Researcher: A tryptophan sits among phenylalanines and acidic side chains at a site on our target, a DUF4424 domain-containing protein from an unclassified Acinetobacter.

The target sequence is: MKILNTLLFASLSVMSSFAAAQNFADGAKMVRYESLQDGSKSHVEYSYFYDDMEGEALQIKLLGPNRPNQLTGKVFGAVPHSPMAEDDAAEFRKMLKKLGISKASLDSGCHFKGRAQLEIIELEEWANHYDTDGNTAKIALDNIAIEKAPIYKCDGQGGLNR

The binder, a nanobody, starts as: QVQLQESGGGLVQAGGSLRLSCAASGSTISTYLVGWYRQAPGKQRELVAVIKGDGTLYADSVKGRFTISRDNAKNTVYLQMDSLRPEDTAVYYCNARRSPSSPIQYWGQGTQVTVSS

This is the structural model for those sequences.
Amino acid sequence: MKILNTLLFASLSVMSSFAAAQNFADGAKMVRYESLQDGSKSHVEYSYFYDDMEGEALQIKLLGPNRPNQLTGKVFGAVPHSPMAEDDAAEFRKMLKKLGISKASLDSGCHFKGRAQLEIIELEEWANHYDTDGNTAKIALDNIAIEKAPIYKCDGQGGLNR
Amino acid sequence: QVQLQESGGGLVQAGGSLRLSCAASGSTISTYLVGWYRQAPGKQRELVAVIKGDGTLYADSVKGRFTISRDNAKNTVYLQMDSLRPEDTAVYYCNARRSPSSPIQYWGQGTQVTVSS
Repeated sequence: MKILNTLLFASLSVMSSFAAAQNFADGAKMVRYESLQDGSKSHVEYSYFYDDMEGEALQIKLLGPNRPNQLTGKVFGAVPHSPMAEDDAAEFRKMLKKLGISKASLDSGCHFKGRAQLEIIELEEWANHYDTDGNTAKIALDNIAIEKAPIYKCDGQGGLNR
Repeated sequence: QVQLQESGGGLVQAGGSLRLSCAASGSTISTYLVGWYRQAPGKQRELVAVIKGDGTLYADSVKGRFTISRDNAKNTVYLQMDSLRPEDTAVYYCNARRSPSSPIQYWGQGTQVTVSS
């Protein structure tokens, strides 16, 4: 039946989401995409690094499949989706561990880089703001699959290319 | 660890004013990006105002009516809300993070603001 094949295709291919936009006085715009939470995953490249001014950072680049397709290639700061958690730092440590990153000292100019499949619960994307570092993704911690184990590199490339 | 406690919510008539406070403990928040968010029943949470250093950002819906400020000596961020409208009714949350890209965020438990017509 074509209906059964459609359900299999949807479970394999896209994060289904609702989008809502918010405008700001300086002309900036933020769009929030909320997942239907059907367990669908996106393939991502990720980088964990230390910024001397801002501290620890985890970035993901969406490789797909994504809906809408325009999200493919975009970079977000990854945070744990923990709606009842009281300790976001502990949840972040749990997320790193699930991504194959053991706690280790990070030298300036070094990072752990890998690939994974992640269920993305929510995205916030900023436009028309000169500082797009506000892009964030909330990640389900119970649905992480590592594709390529993280490699520690000291090449001066802390973040992901946008 | 940063812990945030909101206060100052309540019931107010349209056209009235309230001042919300976000008191921080466990670390100094003077260099943090601190924001006020609000969520009405059945609606998505929206960003109201943000302060980092001397910079501020306001949602269009509140510009000119709301003012975010910081008192570093008290480790507290304020949201002065003037000319309140019924559509400002929501639970207001304080949020702090070191940068827009930081994955670690701290949230308060929220304070209810109710604006009657």

Modeller: Every structure here is computed, and every verdict on binding is a prediction drawn from it, not a measurement. Nanobody numbering runs sequentially along the chain. Each design is compared with the best so far, called the reference.

Researcher: What do T28->S in the binder's CDR1 loop and G55->S in CDR2 do?

Modeller: Computed binding goes up, and this design becomes the reference. The start has no reliable placement on the target, while this one does. Neither serine makes a lasting target contact, so contacts don't explain the gain.

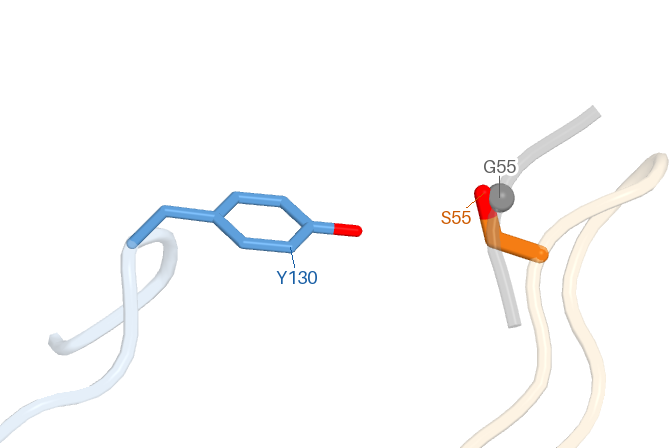
G55->S near target Y130, with the old side chain gray, the new one orange and target residues blue. The close-ups each come from a single predicted structure, whose polar contacts are dashed; only those that persist from model to model count as bonds in the text.

Researcher: And P103->Y, in CDR3?

Modeller: That design is predicted to bind far worse. The proline rests against target E56, A57 and F92, and with tyrosine the binder has no convincing position. The spot may suit only a compact ring, or the loop may need proline's rigidity.

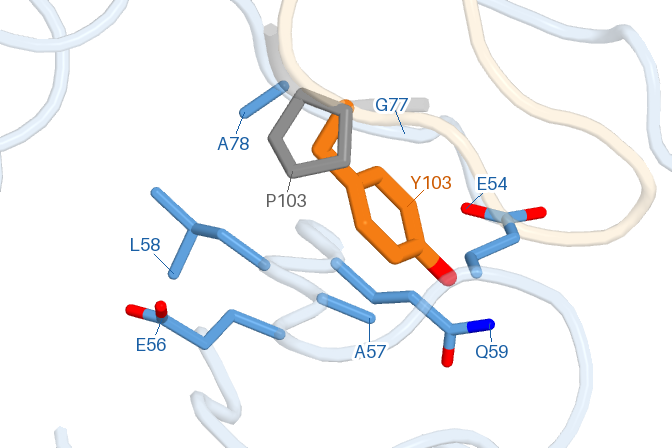
P103->Y overlaid on the reference, near target E56, A57 and L58.

Researcher: How about L57->N in CDR2 with S101->G in CDR3?

Modeller: It is much less likely to bind, by the model. In the reference, leucine lies against target F24 and W126, and serine hydrogen-bonds to the backbone of target D133. The variant cannot be placed reliably. A polar amide probably suits those aromatic rings poorly, but either change could be responsible.

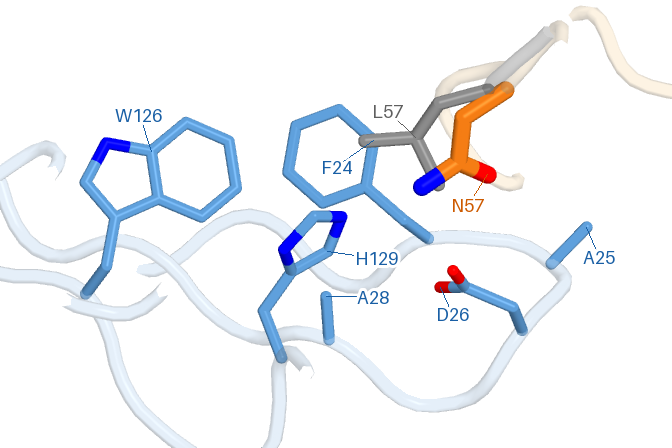
L57->N overlaid on the reference, near target F24 and W126.

Researcher: What if S101->G comes with Y106->R, also in CDR3?

Modeller: Computed binding drops sharply, and no clear arrangement emerges. Besides removing the serine's hydroxyl, this replaces a tyrosine lying against target D88. Arginine might seem a natural partner for aspartate, but opposite charges are not enough in this pairing.

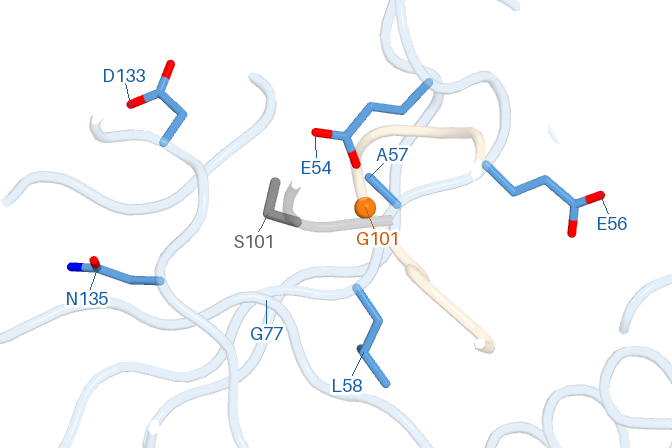
S101->G overlaid on the reference, near target D133 and N135.

Researcher: And L57->I alone?

Modeller: Predicted binding is far worse. Leucine's fit against target F24 and W126 gives way to an uncertain placement. Isoleucine is similarly hydrophobic but branches nearer the backbone, which suggests that shape matters here.

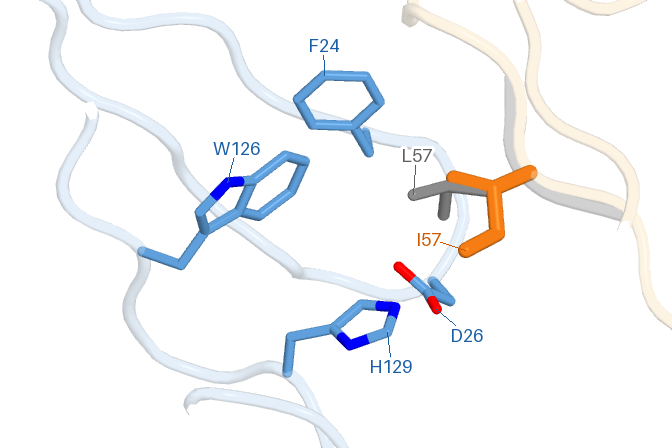
L57->I overlaid on the reference, near target F24 and W126.

Researcher: What about R98->S and S99->Y, both in CDR3?

Modeller: This design is much more likely to bind, by the model, and becomes the reference. The arginine only grazes target M53, E54 and G55, and its replacement grazes just E54. At binder position 99, tyrosine keeps serine's contact with E54 and adds a hydrogen bond to the backbone of target E56. Its longer reach may help, as may shedding a bulky arginine; the two effects aren't separated.

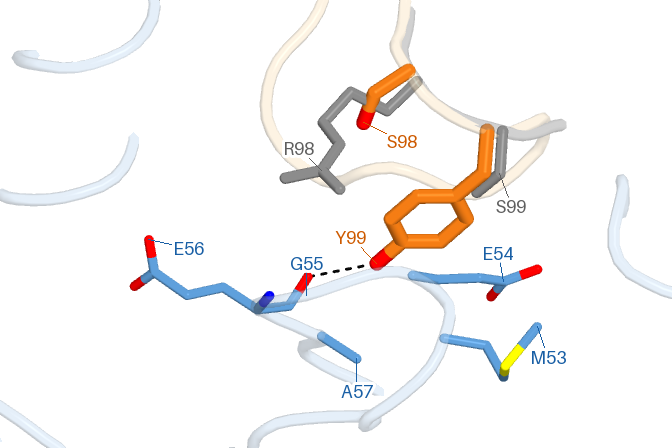
R98->S and S99->Y near target M53, E54 and E56.

Researcher: Then what does Y99->G do?

Modeller: Computed binding stays about level, and the reference keeps tyrosine. Glycine loses the bond to target E56 and only brushes E54, while binder L57 loses contact with target D26. However, binder S98 and S101 gain hydrogen bonds to target E54, and binder L33 meets target T132. These contacts may compensate, so the tyrosine appears dispensable.

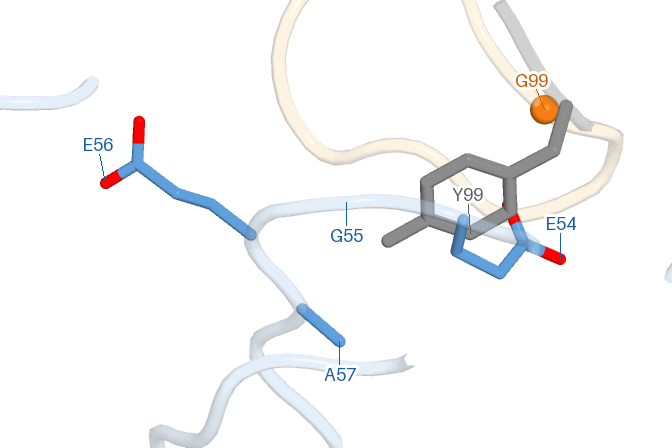
Y99->G near target E54 and E56.

Researcher: How does L57->W fare with S102->I in CDR3?

Modeller: The pair is predicted to bind much worse, with no dependable placement. In this reference, leucine contacts target F24 and D26, while the serine only skims target V79. Tryptophan may be too bulky, though isoleucine could also disturb CDR3.

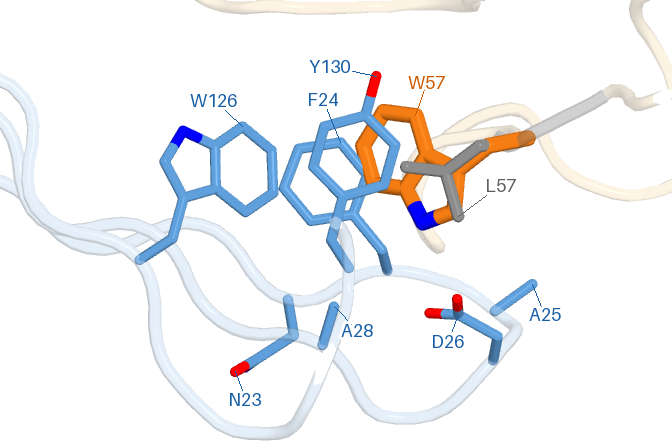
L57->W overlaid on the reference, near target F24, D26 and W126.

Researcher: And L57->I together with Y99->S?

Modeller: Computed binding falls steeply. No trustworthy interface replaces leucine's contacts with target F24 and D26 or tyrosine's with E54 and E56. Isoleucine is the likelier cause, since it is damaging alone and position 99 tolerates glycine.

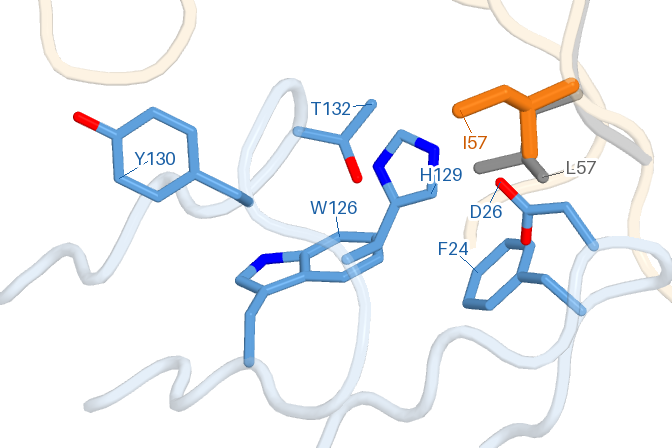
L57->I near target F24, D26 and W126.

Researcher: What about L57->A with Q105->E in CDR3?

Modeller: By the model, that design is far less likely to bind, and its position is unresolved. Alanine may be too short to reach target F24 and D26 as leucine does. The glutamine leans on target V79, a nonpolar neighbour beside which a charge could be costly.

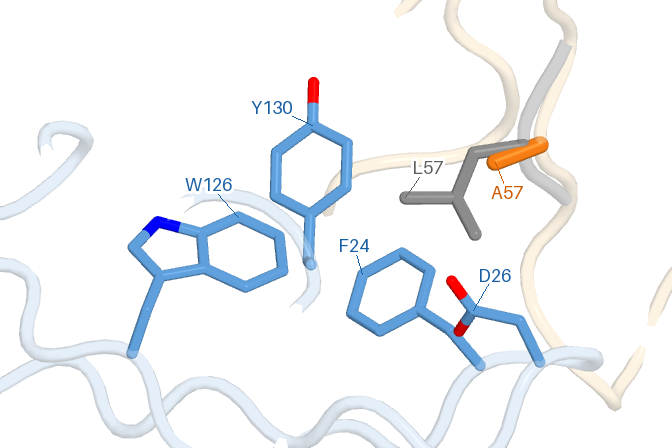
L57->A overlaid on the reference, near target F24 and D26.

Researcher: What happens with V50->W, in CDR2?

Modeller: It is predicted to bind better and becomes the reference. Neither valine nor tryptophan touches the target consistently, so direct contacts offer no explanation. The larger ring might brace the binder's own loops, but that is a guess.

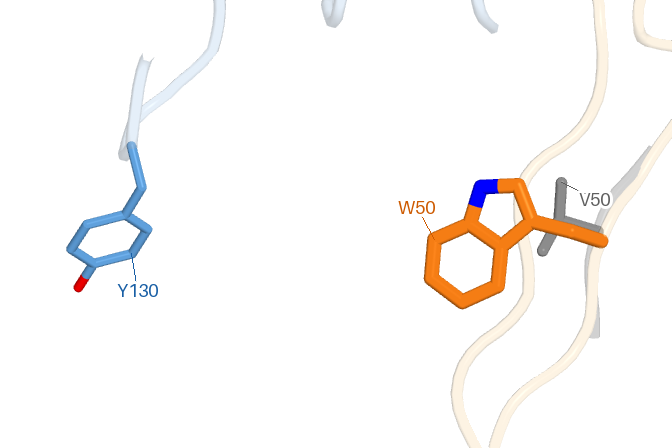
V50->W near target Y130.

Researcher: And P103->F?

Modeller: Computed binding goes down a long way. Proline still nestles against target E56, A57 and F92, whereas phenylalanine leaves the placement uncertain. Tyrosine behaves the same way, pointing to bulk or lost backbone constraint rather than its hydroxyl.

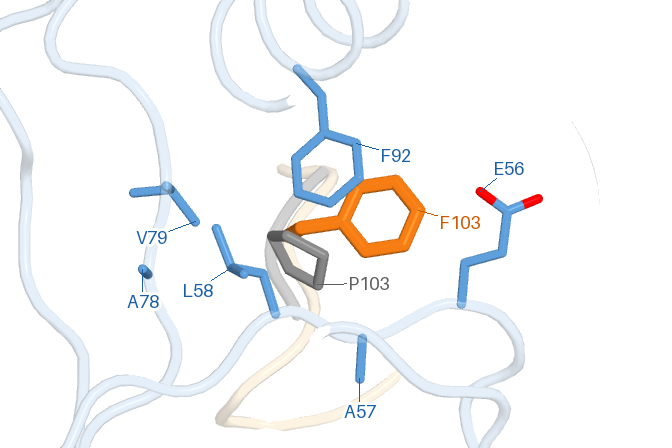
P103->F near target E56, A57 and F92.

Researcher: What do L57->S and P103->G do together?

Modeller: They make binding much less likely, by the model. Leucine here touches target F24, D26 and W126, and proline touches E56, A57 and F92. With both shrunk, no credible complex emerges, plausibly because two patches lose nonpolar contact and the loop loosens.

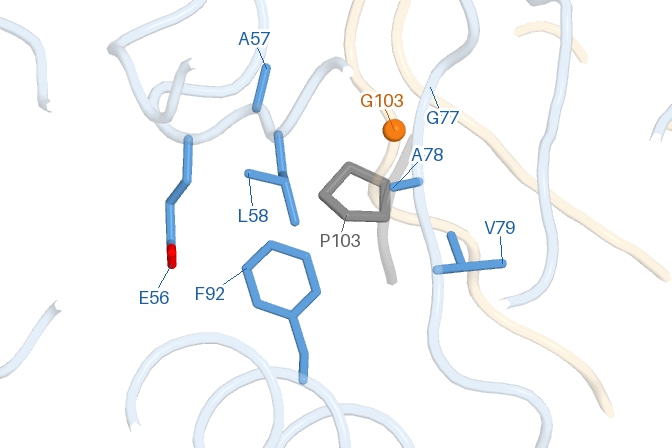
P103->G near target E56, A57 and F92.

Researcher: How about P100->F and P103->R, both in CDR3?

Modeller: The design is predicted to bind far worse and has no settled orientation. Binder P100 only brushes target D133, G134 and T136, while P103 sits closely against its patch. The single changes at 103 make arginine the stronger suspect, though losing either proline could reshape the loop.

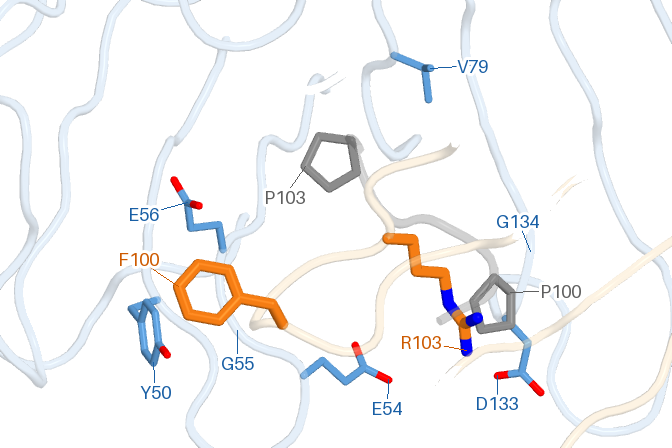
P100->F and P103->R overlaid on the reference, near target E56, V79 and D133.

Researcher: And L57->W with S101->V?

Modeller: Computed binding is far lower, with no reliable placement. The serine makes only glancing contact with target G77, D133, N135 and T136, while leucine fits against F24, D26 and W126. Crowding by tryptophan would fit both designs containing it, but neither isolates it.

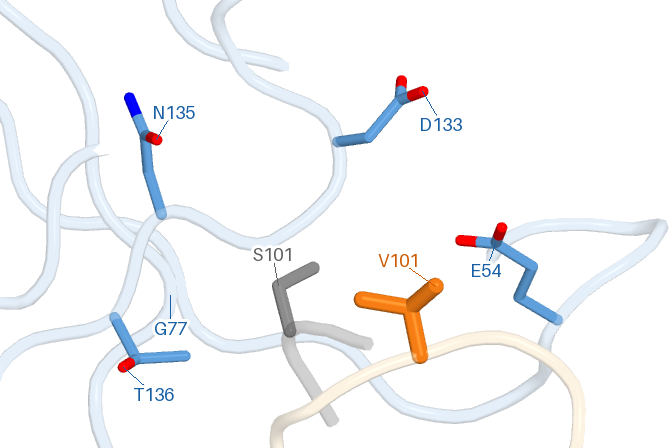
S101->V overlaid on the reference, near target D133, N135 and T136.

Researcher: Which design comes out best overall?

Modeller: The one carrying T28->S, G55->S, R98->S, S99->Y and V50->W. It is predicted to bind far better than the start, and its interface is modelled with confidence.

Its sequence is: QVQLQESGGGLVQAGGSLRLSCAASGSSISTYLVGWYRQAPGKQRELVAWIKGDSTLYADSVKGRFTISRDNAKNTVYLQMDSLRPEDTAVYYCNARSYPSSPIQYWGQGTQVTVSS

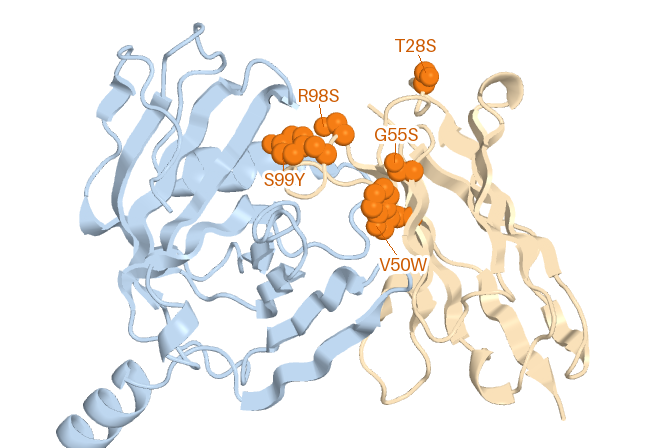
The final complex, with the target pale blue, the binder pale orange and side chains that differ from the start as orange spheres.

Researcher: So what does this target want from a binder?

Modeller: The predictions favor leucine at binder position 57, against target F24 and W126, and proline at 103, against target E56, A57 and F92. Nearby, binder I104 meets target A89 and F92, Q105 meets target V79, and Y106 meets target D88. Serine at 98 does well with either tyrosine or glycine at 99, and tryptophan is favored at 50 despite lacking steady contact.

The framework also carries the modelled interface, though no change tests it. Binder L47 shares the aromatic patch, and Y58 and D60 form backbone hydrogen bonds with target A25 and N23. Binder R45 makes salt bridges with target E122 and E124, despite lying near the target's positive R32 and K138.

Above all, the predictions favor leaving L57 and P103 alone. Every design replacing either is predicted to bind far worse, and isoleucine at 57, or phenylalanine or tyrosine at 103, is enough by itself.